Reshaping an antibody Fv against a MarR family transcriptional regulator

The surface this antibody covered was a largely acidic patch on a MarR family transcriptional regulator from Natrialbaceae, formed by two helices, the loop between them and a neighbouring pair of strands. All structures and binding effects below came from computational prediction, with none measured at the bench.

Target sequence: MGTALVTMSSQKQRSEPRIEPIPDELDSAQAKLVYLCLEATGGATADDLGDLLAMKQLSILSLLNTLSSEDLIERRGEEYVVAN

Starting Fv: VH: EVQLQESGPSLVKPSQTLSLTCSVTGDSVSRGSWSWIRKFPGNKLEYMGYISYGGSTDYHPSLKSRISITRDTSKNQYYLQLNSVTTEDTATYYCASGNLRVWGAGTTVTVSS VL: DIVLTQSPATLSVTPGDSVSLSCRASQSLGLALHWYQQKSHESPRLLIKYTSLLHSGIPSRFSGSGSGTDFTLSINSVETEDFGMYFCQQGRGQPYTFGGGTKLEIK

Predicted structure:
């Protein structure tokens, strides 16, 4: 897994800036960002993720719930880690 | 506020089992992840392993054959058991939260005949 | 195991001096490098988490920087309460490992 995903921030892949309804890929992009941050940190609390990513706590918790429901992360006490 | 306190023998003979208890106050042991760390003479720190809030464990590979970390939620305690100790296991043992932010005071264990 | 090498082993300073302590990792850690202080007869205390994030309650004279394999703990204007041992710890992968420590002592 490693750090290869960190460089993929996919920013340049976005087709053309026409306004569409909020796409599923936006939600996926934020979830991907949280996942990559957990990989880079080796695990973090929701509070630390909010500080590191400059995101609101409710957004972090919602994304963590999504990632956990997909078995991509797991909780270790107060911290979340990438699942094995 | 979470507080941790180690207890157990200060002297253990070679080949015996070292058993330590960590008493947790200020949180339920079932809601947290909990670790054991030791500090050898000469200030070398070694992370020994942890038990997750779900009860699964992960151990340092060099200790895996002889270490056990368990918990008792009714007593709000978790435990270290280290089998077949040698003088190389002489160290100060700490219990700590899984994220290593809260540490117990430490208990020094000497392995000597 | 990921090896962390701290230097110098001992750093002798006068209160008011500014200092930097080094931690070098045997492989890239991303952001997963943390710093602890341990004074005599005390347990370790977390200072800096995730390379540069100051832990709650820690004085702002402490700061952390670095990336990849080279990390630095800086203390701006050392105070008498700062003398003791400093350890880095990697949280990138199990087993977690610690550096050998730097002793900060009064000159």

Antibody residues carry H: or L: for the heavy or light chain and are numbered sequentially along each; target residues have no prefix. Initially, L:L31 and L:A32 lay against A40 and T41, while L:Y50 and L:L53 covered the stretch from T41 to L52. L:K49 and H:R101 formed salt bridges with D48, H:Y53 packed against R75, and L:Y96 hydrogen-bonded to R76. Each trial was built on and compared with the incumbent, the best design up to that point.

1. L:L31I, in CDR-L1, was predicted to destabilize the complex. The leucine had packed against A40 and shared a backbone hydrogen bond with it. Isoleucine branches closer to the backbone, which might have disturbed that fit, but the variant could not be placed reliably on the target.

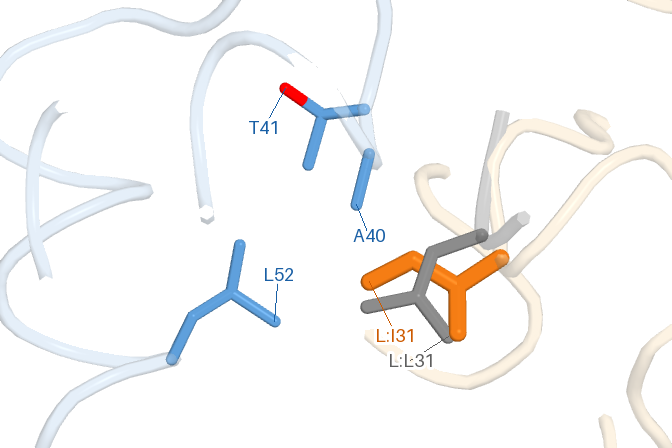
L:L31I beside A40, T41 and L52, with the old side chain gray, the new one orange and target residues blue. The close-ups each come from a single predicted structure, whose polar contacts are dashed; the text goes by what most predictions agree on, which may be fewer bonds.

2. H:R31S + H:N99R + L:A32G, in CDR-H1, CDR-H3 and CDR-L1, left predicted affinity essentially unchanged. H:31 lost a faint contact with G77, and the new arginine at H:99 only grazed E79, forming no salt bridge. Without its methyl group, L:32 went from packing on T41 to brushing A40 and T41. The incumbent stayed.

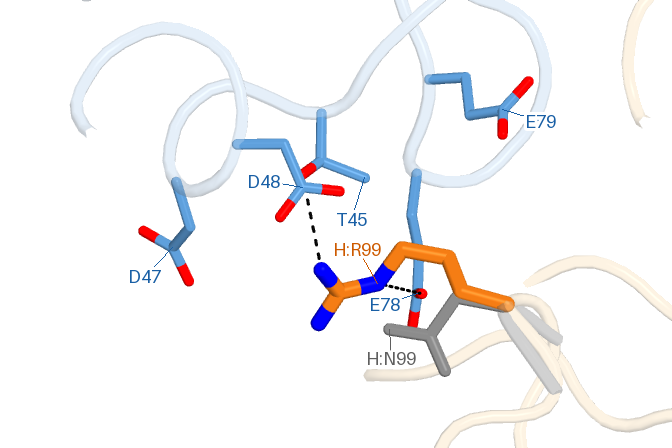
H:N99R near T45, D47, D48, E78 and E79, with the old binder superimposed on the new pose.

3. L:L53R + L:G91S, in CDR-L2 and CDR-L3, was disfavored by the calculation. L:L53 had rested on D51 and L52, and L:G91 had skimmed T41 and G42. Arginine might seem a natural partner for D51, but it replaced a compact hydrophobic neighbour of L52. No dependable binding geometry emerged, and neither substitution could be singled out.

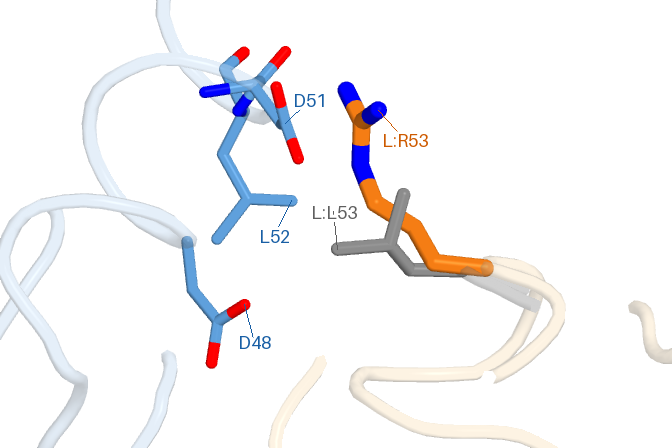
L:L53R near D48, D51 and L52, with the variant overlaid on the earlier design's pose.

4. Predicted affinity was lower for L:A32P + L:L53I. The original residues had packed against T41 and against D51 and L52, respectively. Proline constrains the backbone and isoleucine redistributes leucine's bulk, so either could have spoiled the fit; the variant's position was too uncertain to tell.

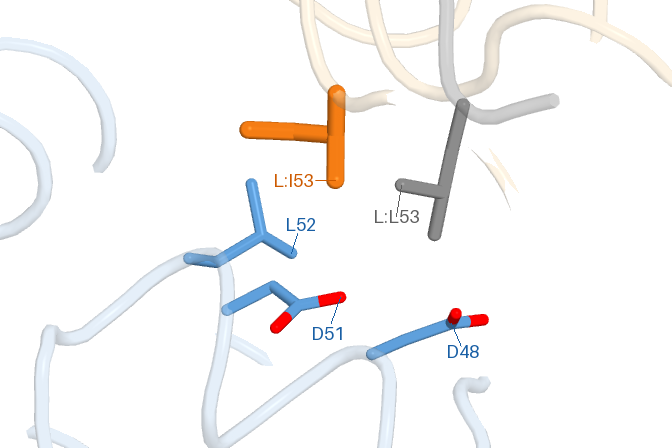
L:L53I alongside D48, D51 and L52.

5. H:S33Y + H:Y53S, in CDR-H1 and CDR-H2, was predicted to boost binding and became the incumbent. Where serine had scarcely reached R76, H:Y33 packed against it and hydrogen-bonded to both R76 and E79. H:53 gave up its contact with R75, and the pose shifted. Tyrosine plausibly suited this spot because its ring can lie along an arginine while its hydroxyl both donates and accepts hydrogen bonds, although the gain belonged to the pair.

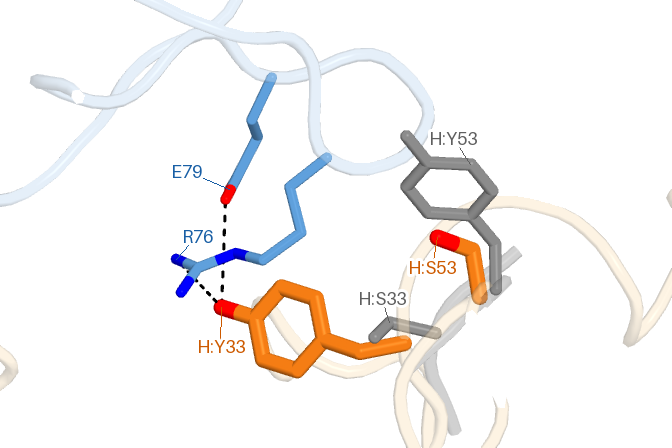
H:S33Y + H:Y53S with R76 and E79, the old binder superimposed on the new pose.

6. L:L53V was computed to be unfavorable. In the incumbent, the leucine spanned D48, D51 and L52, whereas the shorter valine reached only L52. L:Y50 gained a hydrogen bond to D48, apparently too little to repay the lost coverage of the helix.

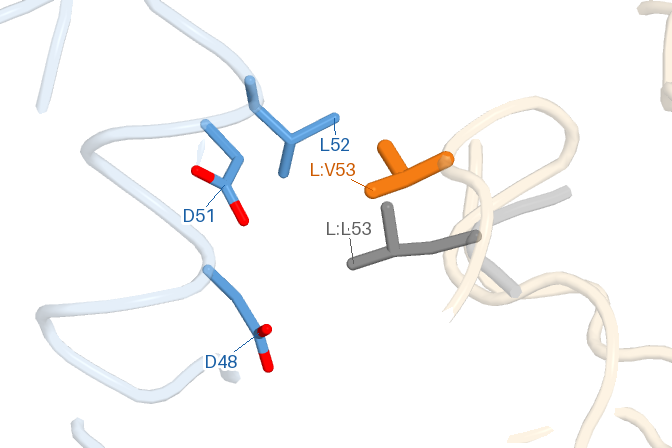
L:L53V next to D48, D51 and L52.

7. H:Y33G was predicted to diminish binding. Removing the side chain erased the packing on R76 and the hydrogen bonds to R76 and E79, leaving a glancing contact with E78. The pose moved, and L:L53 lost touch with D48. This single substitution supported the idea that the tyrosine had contributed to the gain in trial 5.

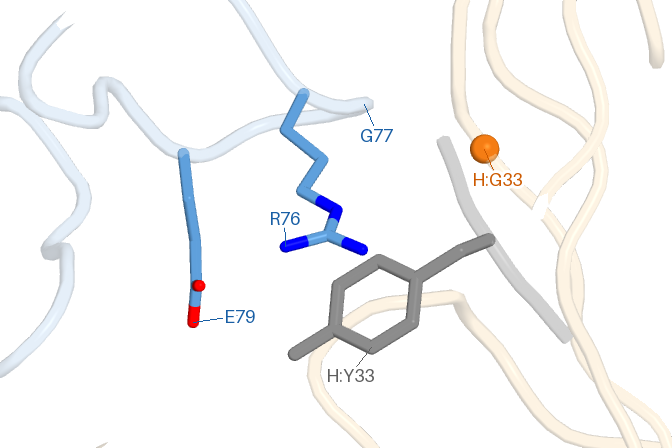
H:Y33G with R76, G77 and E79.

8. The calculation disfavored L:L31Q. Glutamine kept the backbone hydrogen bond to A40 but lost leucine's packing on A40 and T41, suggesting that their methyl groups were better matched by a nonpolar partner. The pose also shifted, giving L:Y96 a hydrogen bond to R76 but bringing H:D27 close to the like-charged E78.

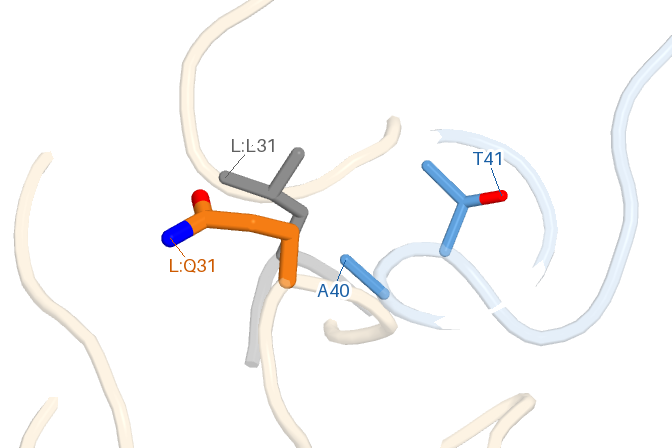
L:L31Q beside A40 and T41.

9. H:R31S, now on its own, was predicted to stabilize the complex and was carried forward. Neither arginine nor serine held a steady contact with the target, so local contacts did not explain the result. The benefit may have been indirect, since the pose shifted and L:Y96 regained its hydrogen bond to R76.

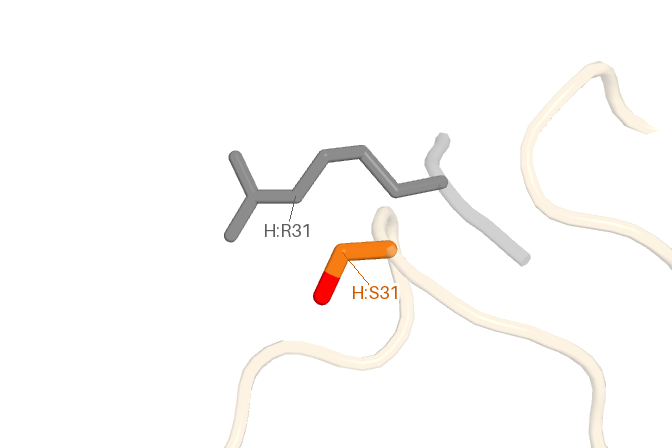
H:R31S, with no target residue near enough to be drawn.

10. With L:Y50G + L:L53Q + L:Y96A, predicted affinity was far lower. L:Y50, in CDR-L2, had packed against T41, A44, D48 and L52 and hydrogen-bonded to the G43 backbone. L:L53 had covered D51 and L52, and L:Y96, in CDR-L3, had bonded to R76. Stripping both rings and making the leucine polar left no credible pose, and the cost could not be divided among them.

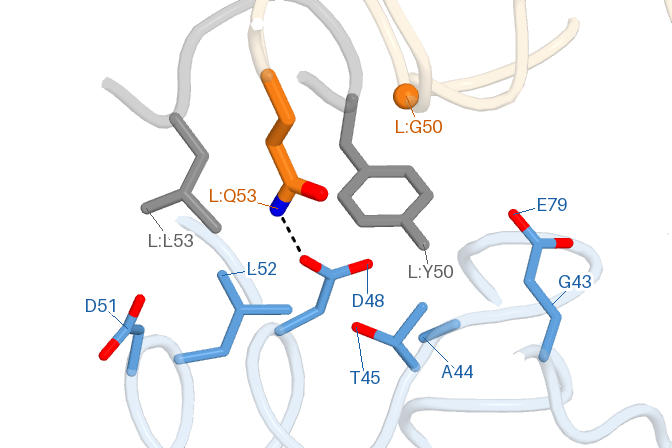
L:Y50G + L:L53Q amid G43, A44, T45, D48, D51, L52 and E79.

11. L:L29I + L:Y50P was strongly disfavored by the calculation. L:29, in CDR-L1, grazed A40 before and after, but proline at L:50 retained only the T41 contact. The framework residue L:K49 lost its packing and salt bridge with D48. It paired with E79 instead, as did H:R101, while H:Y33 lost its hydrogen bond to E79. Losing the tyrosine seemed the likelier cause, and the new salt bridges did not compensate.

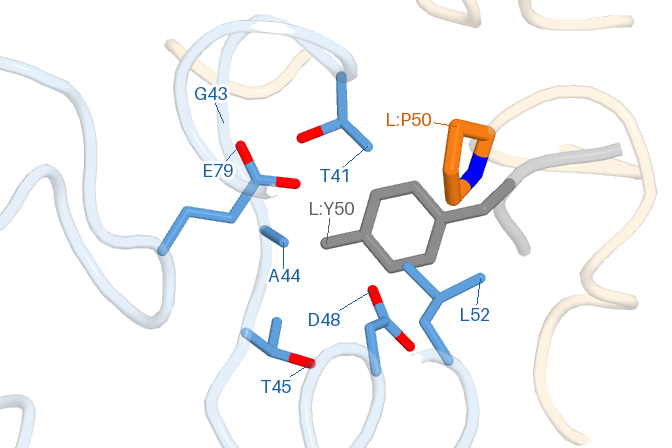
L:Y50P among T41, G43, A44, T45, D48, L52 and E79.

12. L:G91E was predicted to destabilize the complex severely. The glycine had only lightly touched T41 and G42, and the variant could not be positioned with confidence. A carboxylate introduced near E79, on an already acidic surface, made charge repulsion a reasonable suspect.

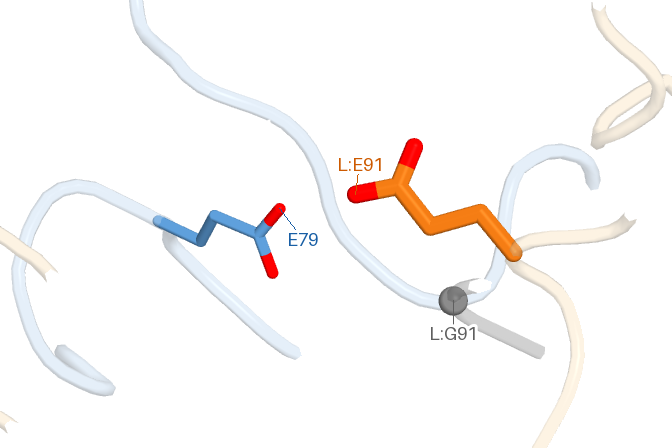
L:G91E and the target's E79.

13. L:L31I, tried on the current incumbent, again gave lower predicted affinity. This time contacts could be compared: like leucine, isoleucine packed on A40 and T41 and kept the backbone hydrogen bond to A40. They therefore did not account for the loss, though a subtle preference for leucine's shape was possible.

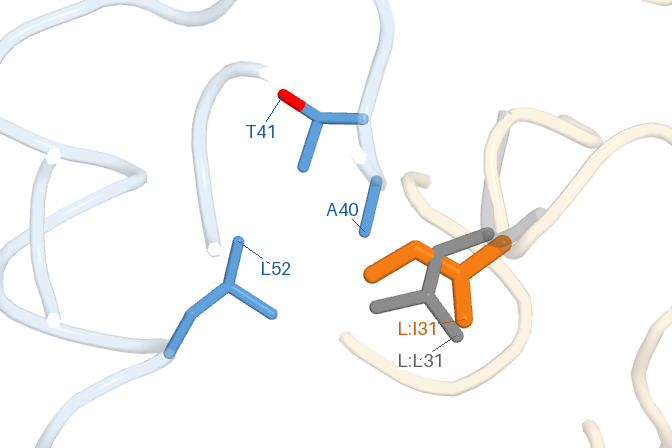
L:L31I near A40, T41 and L52, with the old binder superimposed on the new pose.

14. H:G32N, in CDR-H1, was computed to be favorable and was kept. Glycine had only brushed G77, whereas asparagine packed against it. A target glycine leaves its backbone exposed, so a modest polar side chain could probably fill space there without crowding the loop.

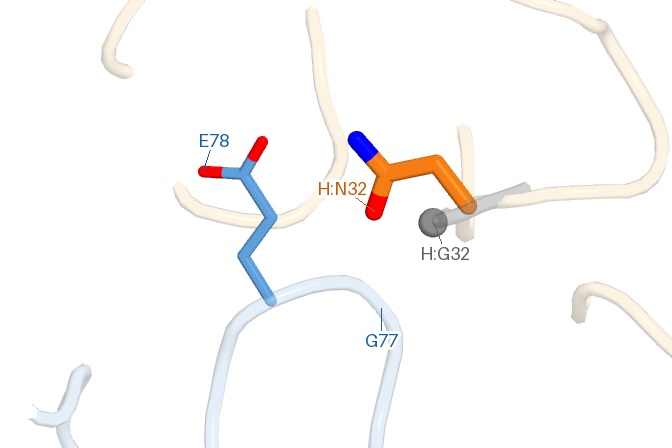
H:G32N beside G77 and E78.

15. Predicted affinity was higher with H:G54D + L:T51I + L:G91R, which became the incumbent. H:54 in CDR-H2 and L:51 in CDR-L2 made no persistent target contact before or after. L:R91 kept light contacts with T41 and G42 and just reached E79, without a salt bridge. Elsewhere, H:N32 bonded to the E78 backbone, H:Y50 packed on R76, and L:A32 gained a backbone hydrogen bond with A40. The contrast with glutamate at L:91 suggested that charge mattered there, but the arginine was never tested alone.

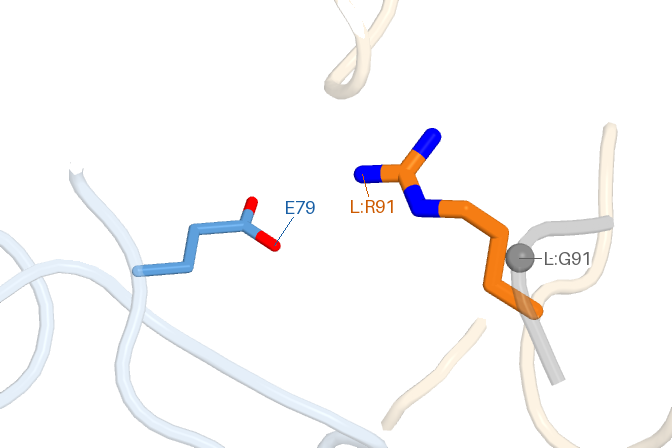
L:G91R and the target's E79.

16. H:Y33Q + L:Y50Q was predicted to diminish binding sharply. H:Y33 had packed on and bonded to R76 and E79, while L:Y50 had filled the region from T41 to L52. Glutamine can form hydrogen bonds but lacks a broad, rigid face, which may be why the double variant found no convincing pose.

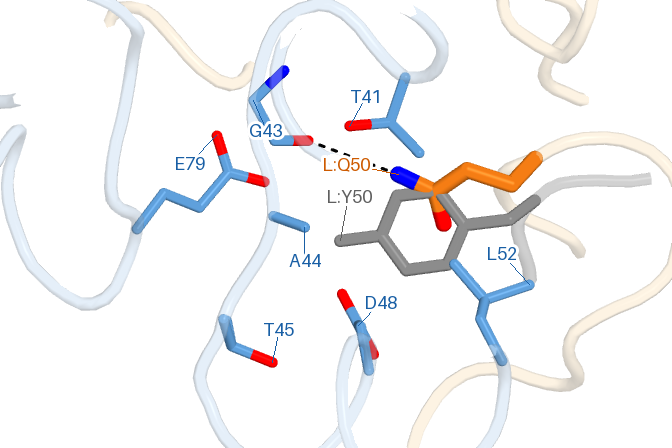
L:Y50Q among T41, G43, A44, T45, D48, L52 and E79.

17. H:Y33S + L:L53Y was computed to be unfavorable. Serine still packed on R76 and bonded to the G77 backbone, but lost the hydrogen bonds to R76 and E79. Tyrosine at L:53 covered D51 and L52 but missed D48, and L:Y50 lost its bond to G43. H:N32 gained a hydrogen bond to E78 and H:N99 packed on E79, while H:D27 approached the like-charged E78. Either substitution could have contributed to the loss.

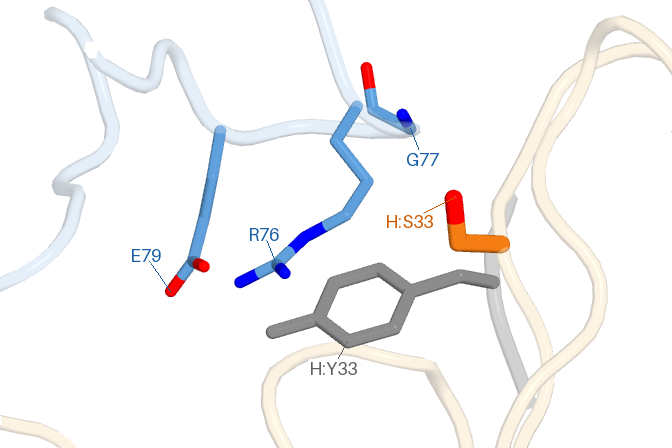
H:Y33S with R76, G77 and E79.

The best design overall came from trial 15 and carried H:R31S + H:G32N + H:S33Y + H:Y53S + H:G54D + L:T51I + L:G91R. Its predicted affinity was far higher than that of the starting Fv, and its interface was modelled with confidence.

Final Fv: VH: EVQLQESGPSLVKPSQTLSLTCSVTGDSVSSNYWSWIRKFPGNKLEYMGYISSDGSTDYHPSLKSRISITRDTSKNQYYLQLNSVTTEDTATYYCASGNLRVWGAGTTVTVSS VL: DIVLTQSPATLSVTPGDSVSLSCRASQSLGLALHWYQQKSHESPRLLIKYISLLHSGIPSRFSGSGSGTDFTLSINSVETEDFGMYFCQQRRGQPYTFGGGTKLEIK

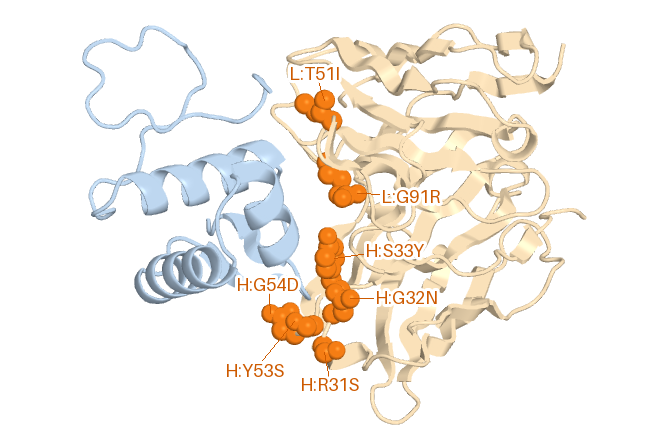
The whole final complex, with the target pale blue, the binder pale orange and side chains that differ from the start as orange spheres.

On the helical side of this target, the predictions favored close packing. That meant tyrosine at L:50 to cover T41, A44, D48 and L52 and bond to the G43 backbone, leucine at L:53 across D48, D51 and L52, and leucine at L:31 against A40 and T41. The best design also kept salt bridges from L:K49 and H:R101 to D48, with backbone hydrogen bonds from L:L31 and L:A32 to A40 and a bond from L:R92 to the E39 backbone.

On the strand side, they favored tyrosine at H:33 to engage R76 and E79, and asparagine at H:32 against G77 and the E78 backbone. H:Y50 and L:Y96 added hydrogen bonds to R76, and H:N99 bonded to E78. Serine was preferred to arginine at H:31, apparently for indirect reasons, and arginine at L:91 was favored as part of a combination.

The predictions argued against glutamate at L:91, against shrinking H:Y33, and against replacing L:L31 or L:L53 even with similar hydrophobic residues. Every variant lacking L:Y50 was strongly disfavored, though each also carried other substitutions.